# Side-chain swaps in a minibinder designed against NrdI

The target was NrdI, a flavodoxin-like protein associated with class Ib ribonucleotide reductase. The binding site lay in its C-terminal half, where a loop and the last helix formed a nonpolar patch bordered by basic residues.

Target sequence: MGLIVYYSSATGNTEHFVSQLGQRFFKIDKKISSALVYEPYVLVVPTYADGEGRKAVPKPVIHFLNEVENRKLMRGVIGGGNRNFGRNYSLASKIIAEKCSVPCLYNFELRGTDEDVICVKKGLEKFWKQ

Starting sequence of the 79-residue binder: RRRSPADEESDRRVAALFAALLAAVRDPGGDDDDALALWHRLLATASIEQWRRFPEAERDEIHRFVRESFGGRRPRRRR

At the start, binder helix 4 lay across target residues Ser101 to Leu105 and the last helix. Helix 2 faced target Arg75 and Lys126 to Lys129, while helix 3 met target Arg71 and Lys99 to Ser101. All structures and binding outcomes were computed, not measured. Each variant was built from and compared with the working design, meaning the best sequence up to that point.

## 1. Asp32→Thr/Phe70→Ile

With Asp32→Thr/Phe70→Ile, the modelled interaction became much weaker. Binder Asp32 had formed a salt bridge with target Lys126, and Phe70 had rested on target Leu105, Val120, Gly123, Leu124 and Phe127. The variant could not be placed reliably. Short, branched isoleucine may have covered that patch poorly, although the effects of the two swaps were not separated.

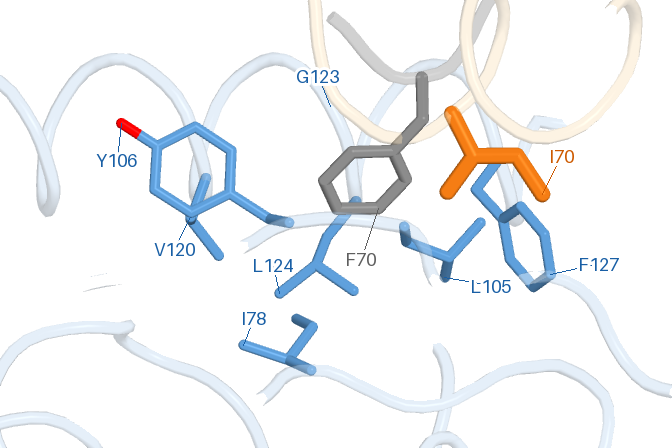
Phe70→Ile overlaid on the earlier pose, with the old side chain gray, the new one orange, and target residues including Leu105, Leu124 and Phe127 blue. In every panel, a dashed line is a polar contact in that particular model; the description keeps to bonds found in a majority of the models.

## 2. Ala37→Ser/His63→Tyr

Ala37→Ser/His63→Tyr came out far behind in the prediction. Binder Ala37 had only grazed target Gln130, whereas His63 had lain against target Ser101, Val102 and Pro103 and hydrogen-bonded to the Ser101 backbone. The histidine swap was therefore the likelier cause, but there was no dependable model to confirm it.

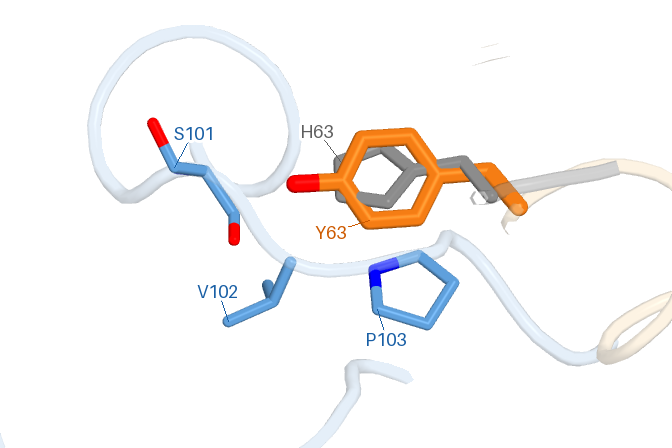
His63→Tyr beside target Ser101, Val102 and Pro103.

## 3. Phe70→Tyr

The single swap Phe70→Tyr gave a variant predicted to bind far more weakly. Its position on the target was uncertain. Tyrosine adds only a hydroxyl, which suggested that the nonpolar patch around target Leu105, Val120 and Leu124 lacked either the room or a hydrogen-bond partner for it.

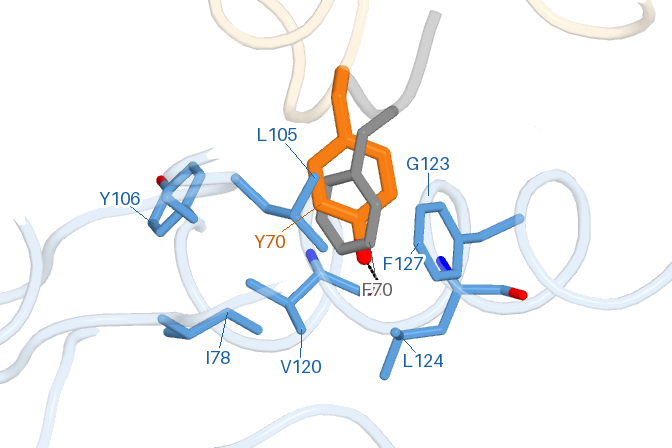
Phe70→Tyr among target Leu105, Val120, Leu124 and Phe127.

## 4. Leu36→Ser/Arg74→Gln

Leu36→Ser/Arg74→Gln was greatly inferior by the score. Binder Leu36 had leaned on target Lys126, which serine hardly reached. Replacing binder Arg74 removed a positive charge near that lysine, in principle a relief. However, binder Asp32 lost its salt bridge to the same lysine, and His40 lost its hydrogen bond to target Arg75. Leucine may have helped to seat helix 2.

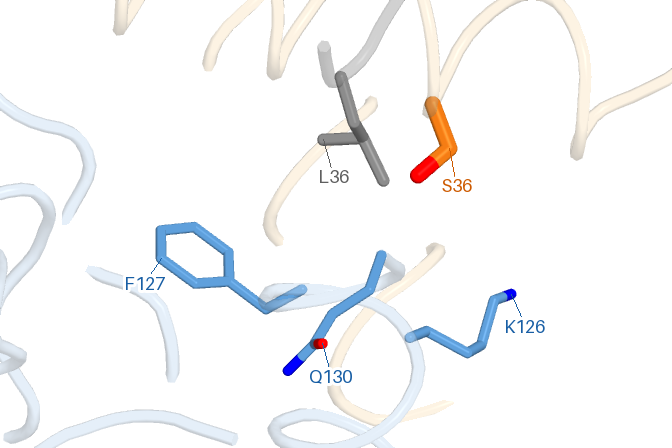
Leu36→Ser near target Lys126, Phe127 and Gln130.

## 5. Ala37→Leu/Arg52→Lys/His63→Phe

Ala37→Leu/Arg52→Lys/His63→Phe weakened the modelled interaction. Binder Phe63 still covered target Ser101 to Pro103 but could not form histidine's hydrogen bond. The bonds from binder position 52 to the target Lys99 backbone and from His40 to target Arg75 also disappeared, and Leu37 found no steady partner. These polar losses plausibly shared the blame.

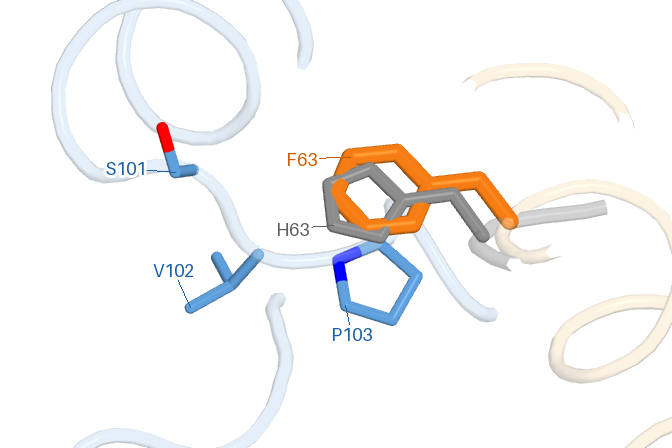
His63→Phe with target Ser101, Val102 and Pro103.

## 6. Leu36→Val/Ala44→Ile

The prediction put Leu36→Val/Ala44→Ile far behind the working design. Binder Val36 only brushed target Lys126, and Ile44 lost alanine's marginal contact with target Arg75. Binder Asp32 also gave up its salt bridge. New contacts elsewhere, including a hydrogen bond from binder Arg67 to target Asn107, did not compensate. As with serine, a shorter side chain at position 36 seemed to support helix 2 poorly.

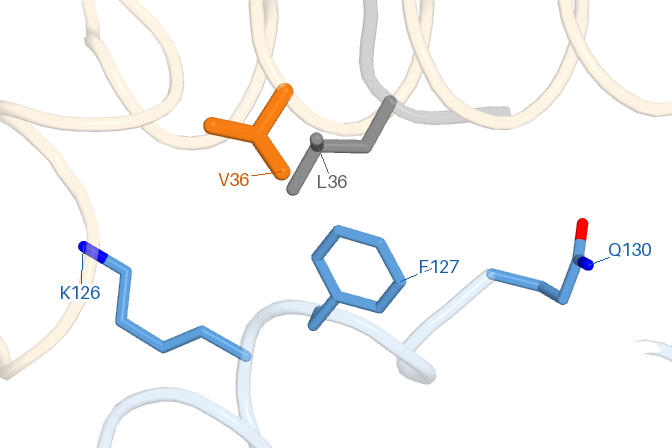
Leu36→Val near target Lys126, Phe127 and Gln130.

## 7. Ile48→Ala/His63→Tyr

Much weaker binding was predicted for Ile48→Ala/His63→Tyr. Binder Ile48 had sat against target Arg71 and Cys100, a contact that alanine was probably too small to maintain. No reliable complex emerged, so this effect could not be distinguished from that of the larger ring at position 63.

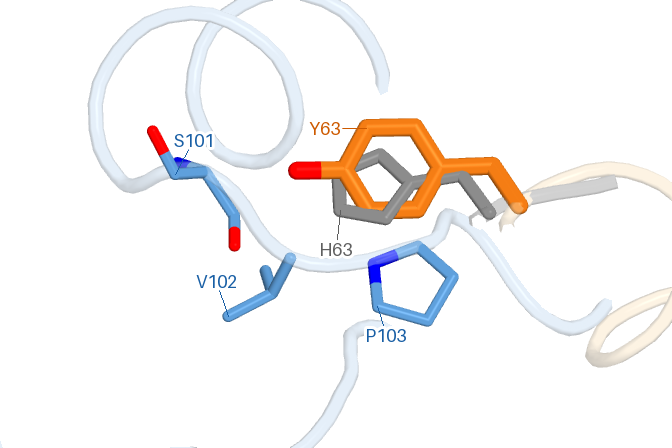
His63→Tyr and the target loop from Ser101 to Pro103.

## 8. Ile48→Val/Arg59→Gln/His63→Tyr

Ile48→Val/Arg59→Gln/His63→Tyr was inferior by the score. Binder Tyr63 lay on target Ser101 to Pro103 without the backbone hydrogen bond, and Val48 only skimmed target Cys100 and Ser101. Position 59 had no steady target contact before or after. Tyrosine could thus be accommodated, which suggested that the accompanying swaps influenced how large the loss was here and in variants 2 and 7.

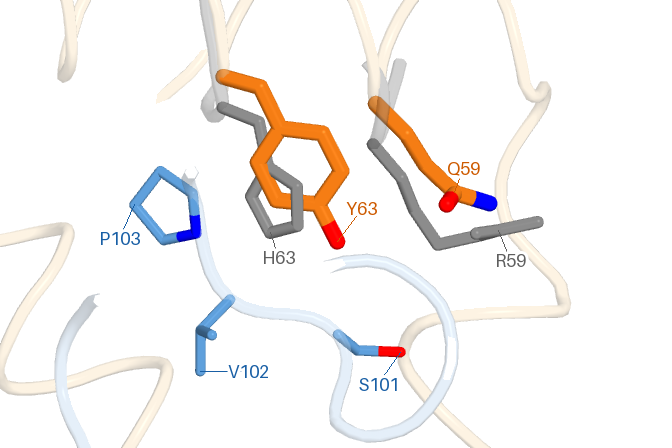
His63→Tyr and Arg59→Gln with target Ser101, Val102 and Pro103.

## 9. Arg67→Trp

On its own, Arg67→Trp made the modelled interaction far weaker. The binder's arginine had run along target Cys104 and Leu105, hydrogen-bonding to the Cys104 backbone. The variant had no trustworthy placement, but a broad, rigid indole probably fitted badly where a slender, flexible chain had lain.

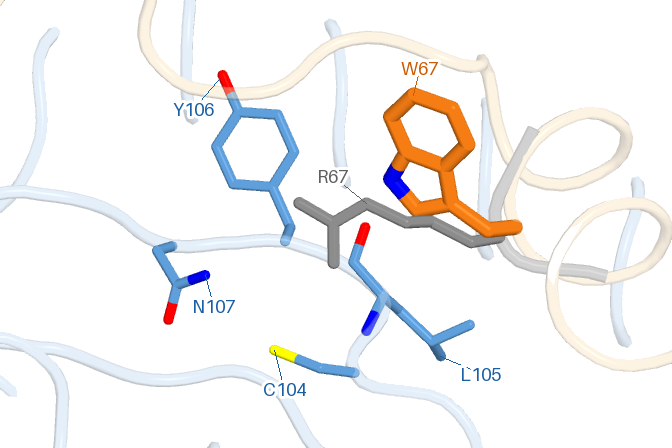
Arg67→Trp beside target Cys104 to Asn107.

## 10. His40→Ser/Leu43→Met/His63→Glu

His40→Ser/Leu43→Met/His63→Glu fell far behind in the prediction. Binder His40 had contacted target Arg75, Phe127 and Trp128, with hydrogen bonds to Arg75 and the Phe127 backbone, while Leu43 had rested on the same arginine. Serine was unlikely to span these residues, and glutamate removed the ring facing target Pro103. Without a credible complex, no one swap could be blamed.

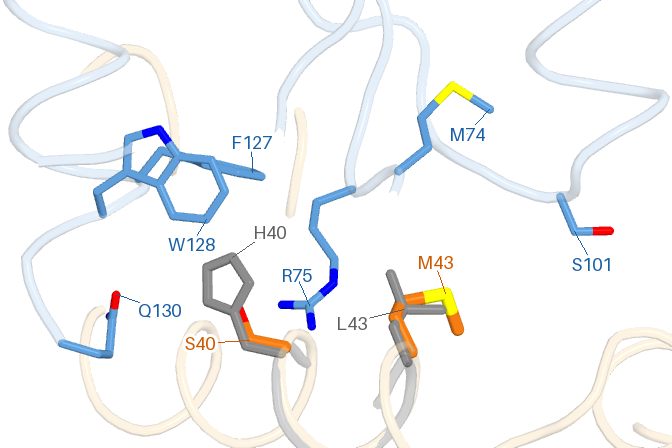
His40→Ser and Leu43→Met overlaid on the earlier pose, with target Arg75, Ser101, Phe127 and Trp128.

## 11. His40→Val/Ser69→Asp

The His40→Val/Ser69→Asp variant was predicted to bind much more weakly. Binder Ser69 had been at the edge of target Lys126, where an acid might have been welcome. Valine, however, offered neither the ring nor the hydrogen bonds of His40. That loss seemed the likelier explanation, though the bound arrangement was unresolved.

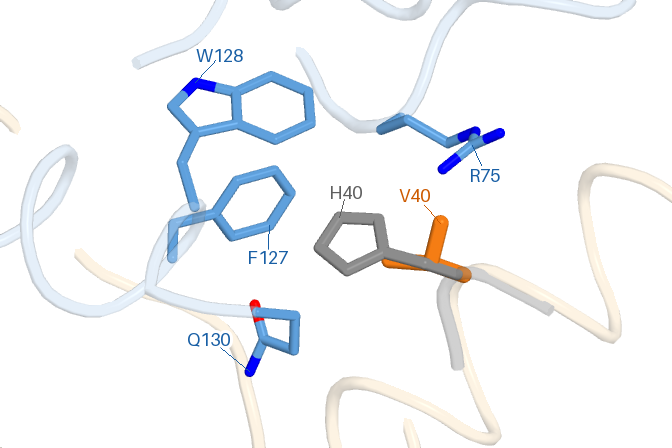
His40→Val superimposed on the earlier pose, near target Arg75, Phe127 and Trp128.

## 12. Asp33→Trp/Arg67→Asn

By the score, Asp33→Trp/Arg67→Asn was far inferior. Tryptophan removed the binder charge that had paired with target Lys129, and asparagine was probably too short to follow arginine's path along target Cys104 and Leu105. Either could have mattered, and the model was too uncertain to decide.

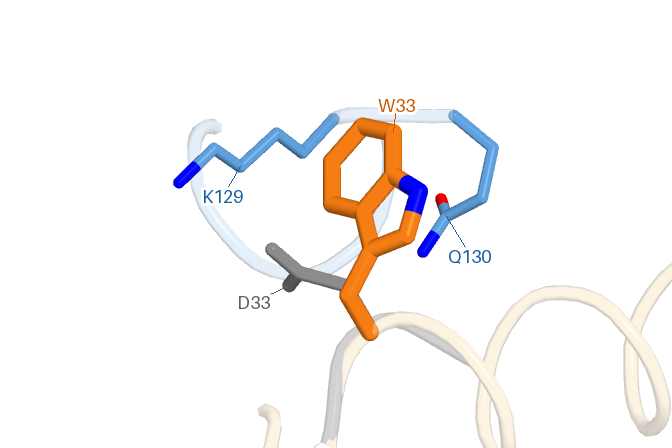
Asp33→Trp overlaid on the earlier pose, beside target Lys129 and Gln130.

## 13. Ala37→His/Arg52→Gln/Phe70→Leu

The modelled interaction weakened sharply with Ala37→His/Arg52→Gln/Phe70→Leu, leaving the starting sequence as the working design. No convincing complex was obtained. Branched leucine may have fitted the patch around target Leu124 less well than phenylalanine. Equally, glutamine may have missed the target Lys99 backbone, or histidine crowded target Gln130.

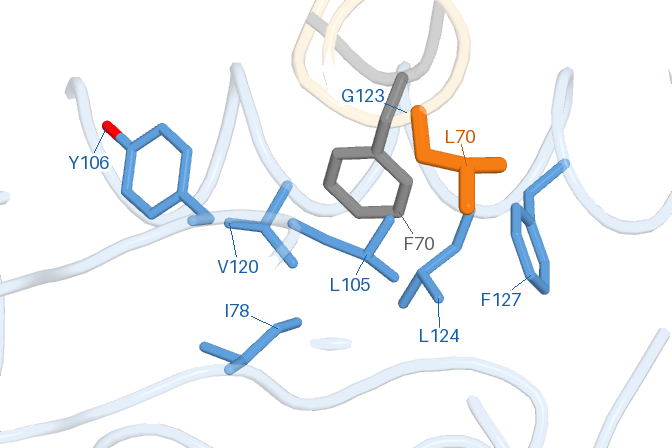
Phe70→Leu superimposed on the earlier pose, among target Leu105, Val120, Leu124 and Phe127.

## 14. Trp51→Phe/Arg67→Lys

Trp51→Phe/Arg67→Lys came out ahead in the prediction and became the working design. Binder Phe51 kept the contact with target Ser101 using a smaller ring. Lys67 stayed against target Cys104 and Leu105 but lost the backbone hydrogen bond, suggesting that a long, flexible, basic chain mattered more than that bond. The contacts did not explain the gain itself.

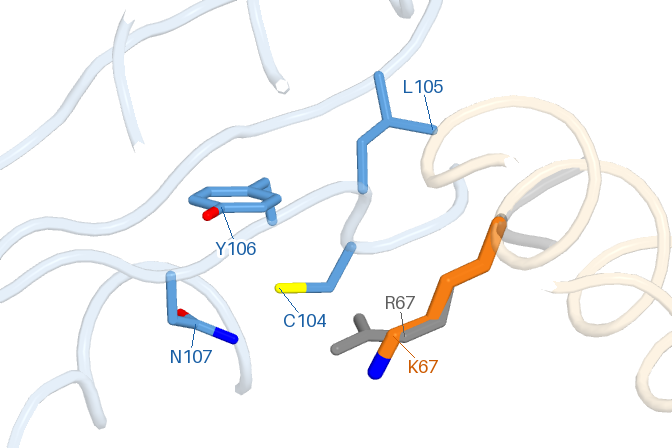
Arg67→Lys alongside target Cys104 to Asn107.

## 15. Gly71→Gln

Adding Gly71→Gln strengthened the modelled interaction, and the swap was carried forward. The binder's glycine had made no steady contact, whereas glutamine hydrogen-bonded to the target Leu105 backbone and lay against Tyr106. Binder Trp39 also gained contact with target Phe127, and Ser69 bonded to target Lys126. The benefit plausibly came from extending the interface, and perhaps from replacing a flexible glycine in helix 4.

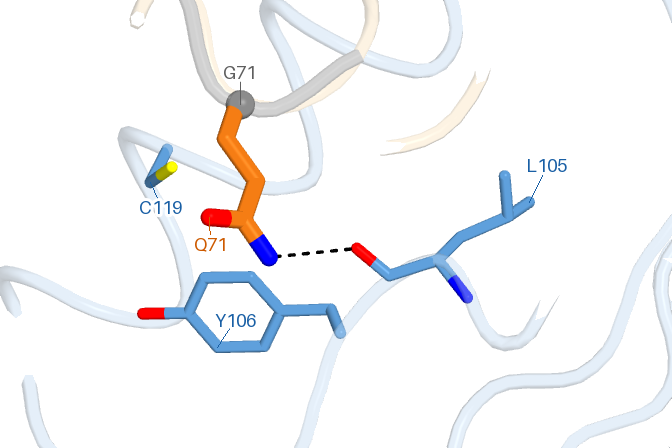
Gly71→Gln with target Leu105, Tyr106 and Cys119.

## 16. Trp39→Tyr/Leu43→Lys/Arg76→Pro

Trp39→Tyr/Leu43→Lys/Arg76→Pro was predicted to bind more tightly, and all three swaps entered the working design. Binder Tyr39 retained the contacts with target Pro103 and Phe127 while adding a hydrogen bond to the target Arg75 backbone. Lys43 still lay along that arginine and now bonded to the target Ser101 backbone. Binder loop position 76 remained without a steady contact.

The new bonds probably helped, although no swap was isolated. Meanwhile, binder Asp32 lost its salt bridge to target Lys126 and His63 its bond to target Ser101, so neither interaction was indispensable in this setting.

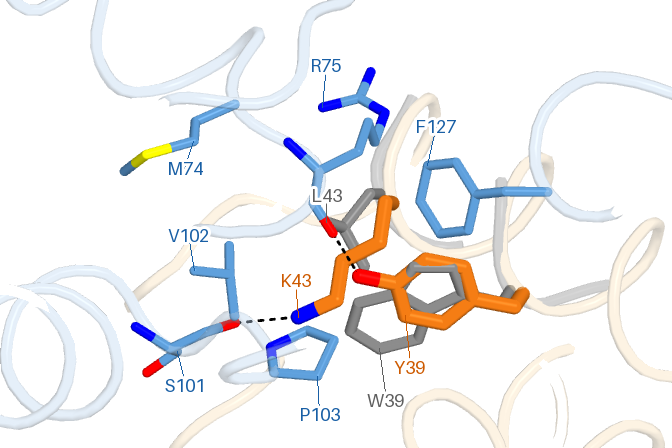
Trp39→Tyr and Leu43→Lys with target Arg75, Ser101, Pro103 and Phe127.

## 17. Phe70→Met

Phe70→Met was about level with the working design in the prediction and was not adopted. Methionine reached target Leu105, Val120, Gly123 and Leu124 but not Phe127, which binder Leu36 now contacted. Binder His40 no longer rested on target Arg75. A flexible, unbranched, nonpolar chain apparently could stand in for the ring, at least in this background.

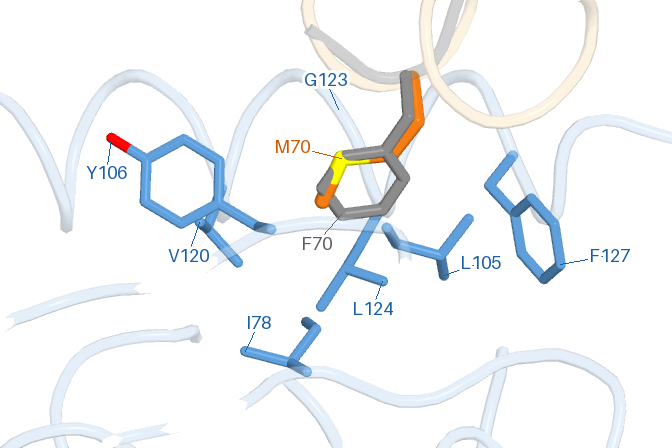
Phe70→Met among target Leu105, Val120, Leu124 and Phe127.

## 18. Gln71→Met

Gln71→Met left the modelled interaction essentially unchanged, so glutamine stayed. Methionine kept the contact with target Tyr106 but lost the bond to the Leu105 backbone, while binder Asp32 regained its salt bridge to target Lys126. Covering Tyr106 may have mattered more than the hydrogen bond, or the restored bridge may have offset its loss.

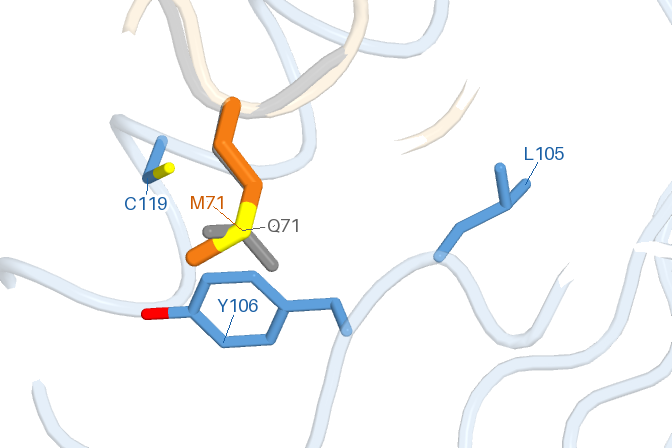
Gln71→Met near target Leu105, Tyr106 and Cys119.

## The final design

Variant 16 was the best overall and finished far ahead of the start in the prediction, with a confidently modelled interface. It carried Trp39→Tyr/Leu43→Lys/Trp51→Phe/Arg67→Lys/Gly71→Gln/Arg76→Pro.

Final sequence: RRRSPADEESDRRVAALFAALLAAVRDPGGDDDDALALYHRLKATASIEQFRRFPEAERDEIHRFVKESFQGRRPPRRR

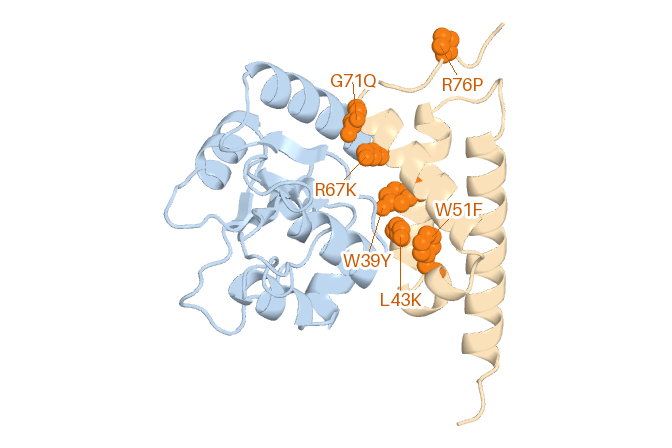
The whole final complex, with the target pale blue, the binder pale orange, and side chains that differ from the start as orange spheres.

## What NrdI wants from a binder

On binder helix 4, the predictions favored phenylalanine or methionine at position 70, covering the nonpolar patch around target Leu105, Val120 and Leu124. Beside it, they favored a long, flexible, basic residue at 67 and glutamine or methionine at 71, reaching target Tyr106. Histidine was preferred at 63, against the target loop from Ser101 to Pro103, although it was never replaced alone. Binder Val66 contacted target Pro103 and Phe127 but was not varied.

On helices 2 and 3, the favored design combined close packing with hydrogen bonds to exposed target backbone. Binder Tyr39, His40 and Lys43 bonded to the backbone of target Arg75, Phe127 and Ser101, respectively, and binder Arg52 to that of target Glu98 and Lys99. Binder Leu36 and Ile48 supplied aliphatic bulk, Phe51 a ring against target Ser101, and Asp33 a negative charge for target Lys126 and Lys129.

The predictions argued most directly against tyrosine at binder position 70 and tryptophan at 67, each tested alone. With less certainty, because the swaps came in combinations, they also disfavored branched aliphatic residues at 70, shorter side chains at 36 or 48, asparagine at 67, and the loss of histidine at 40 or 63.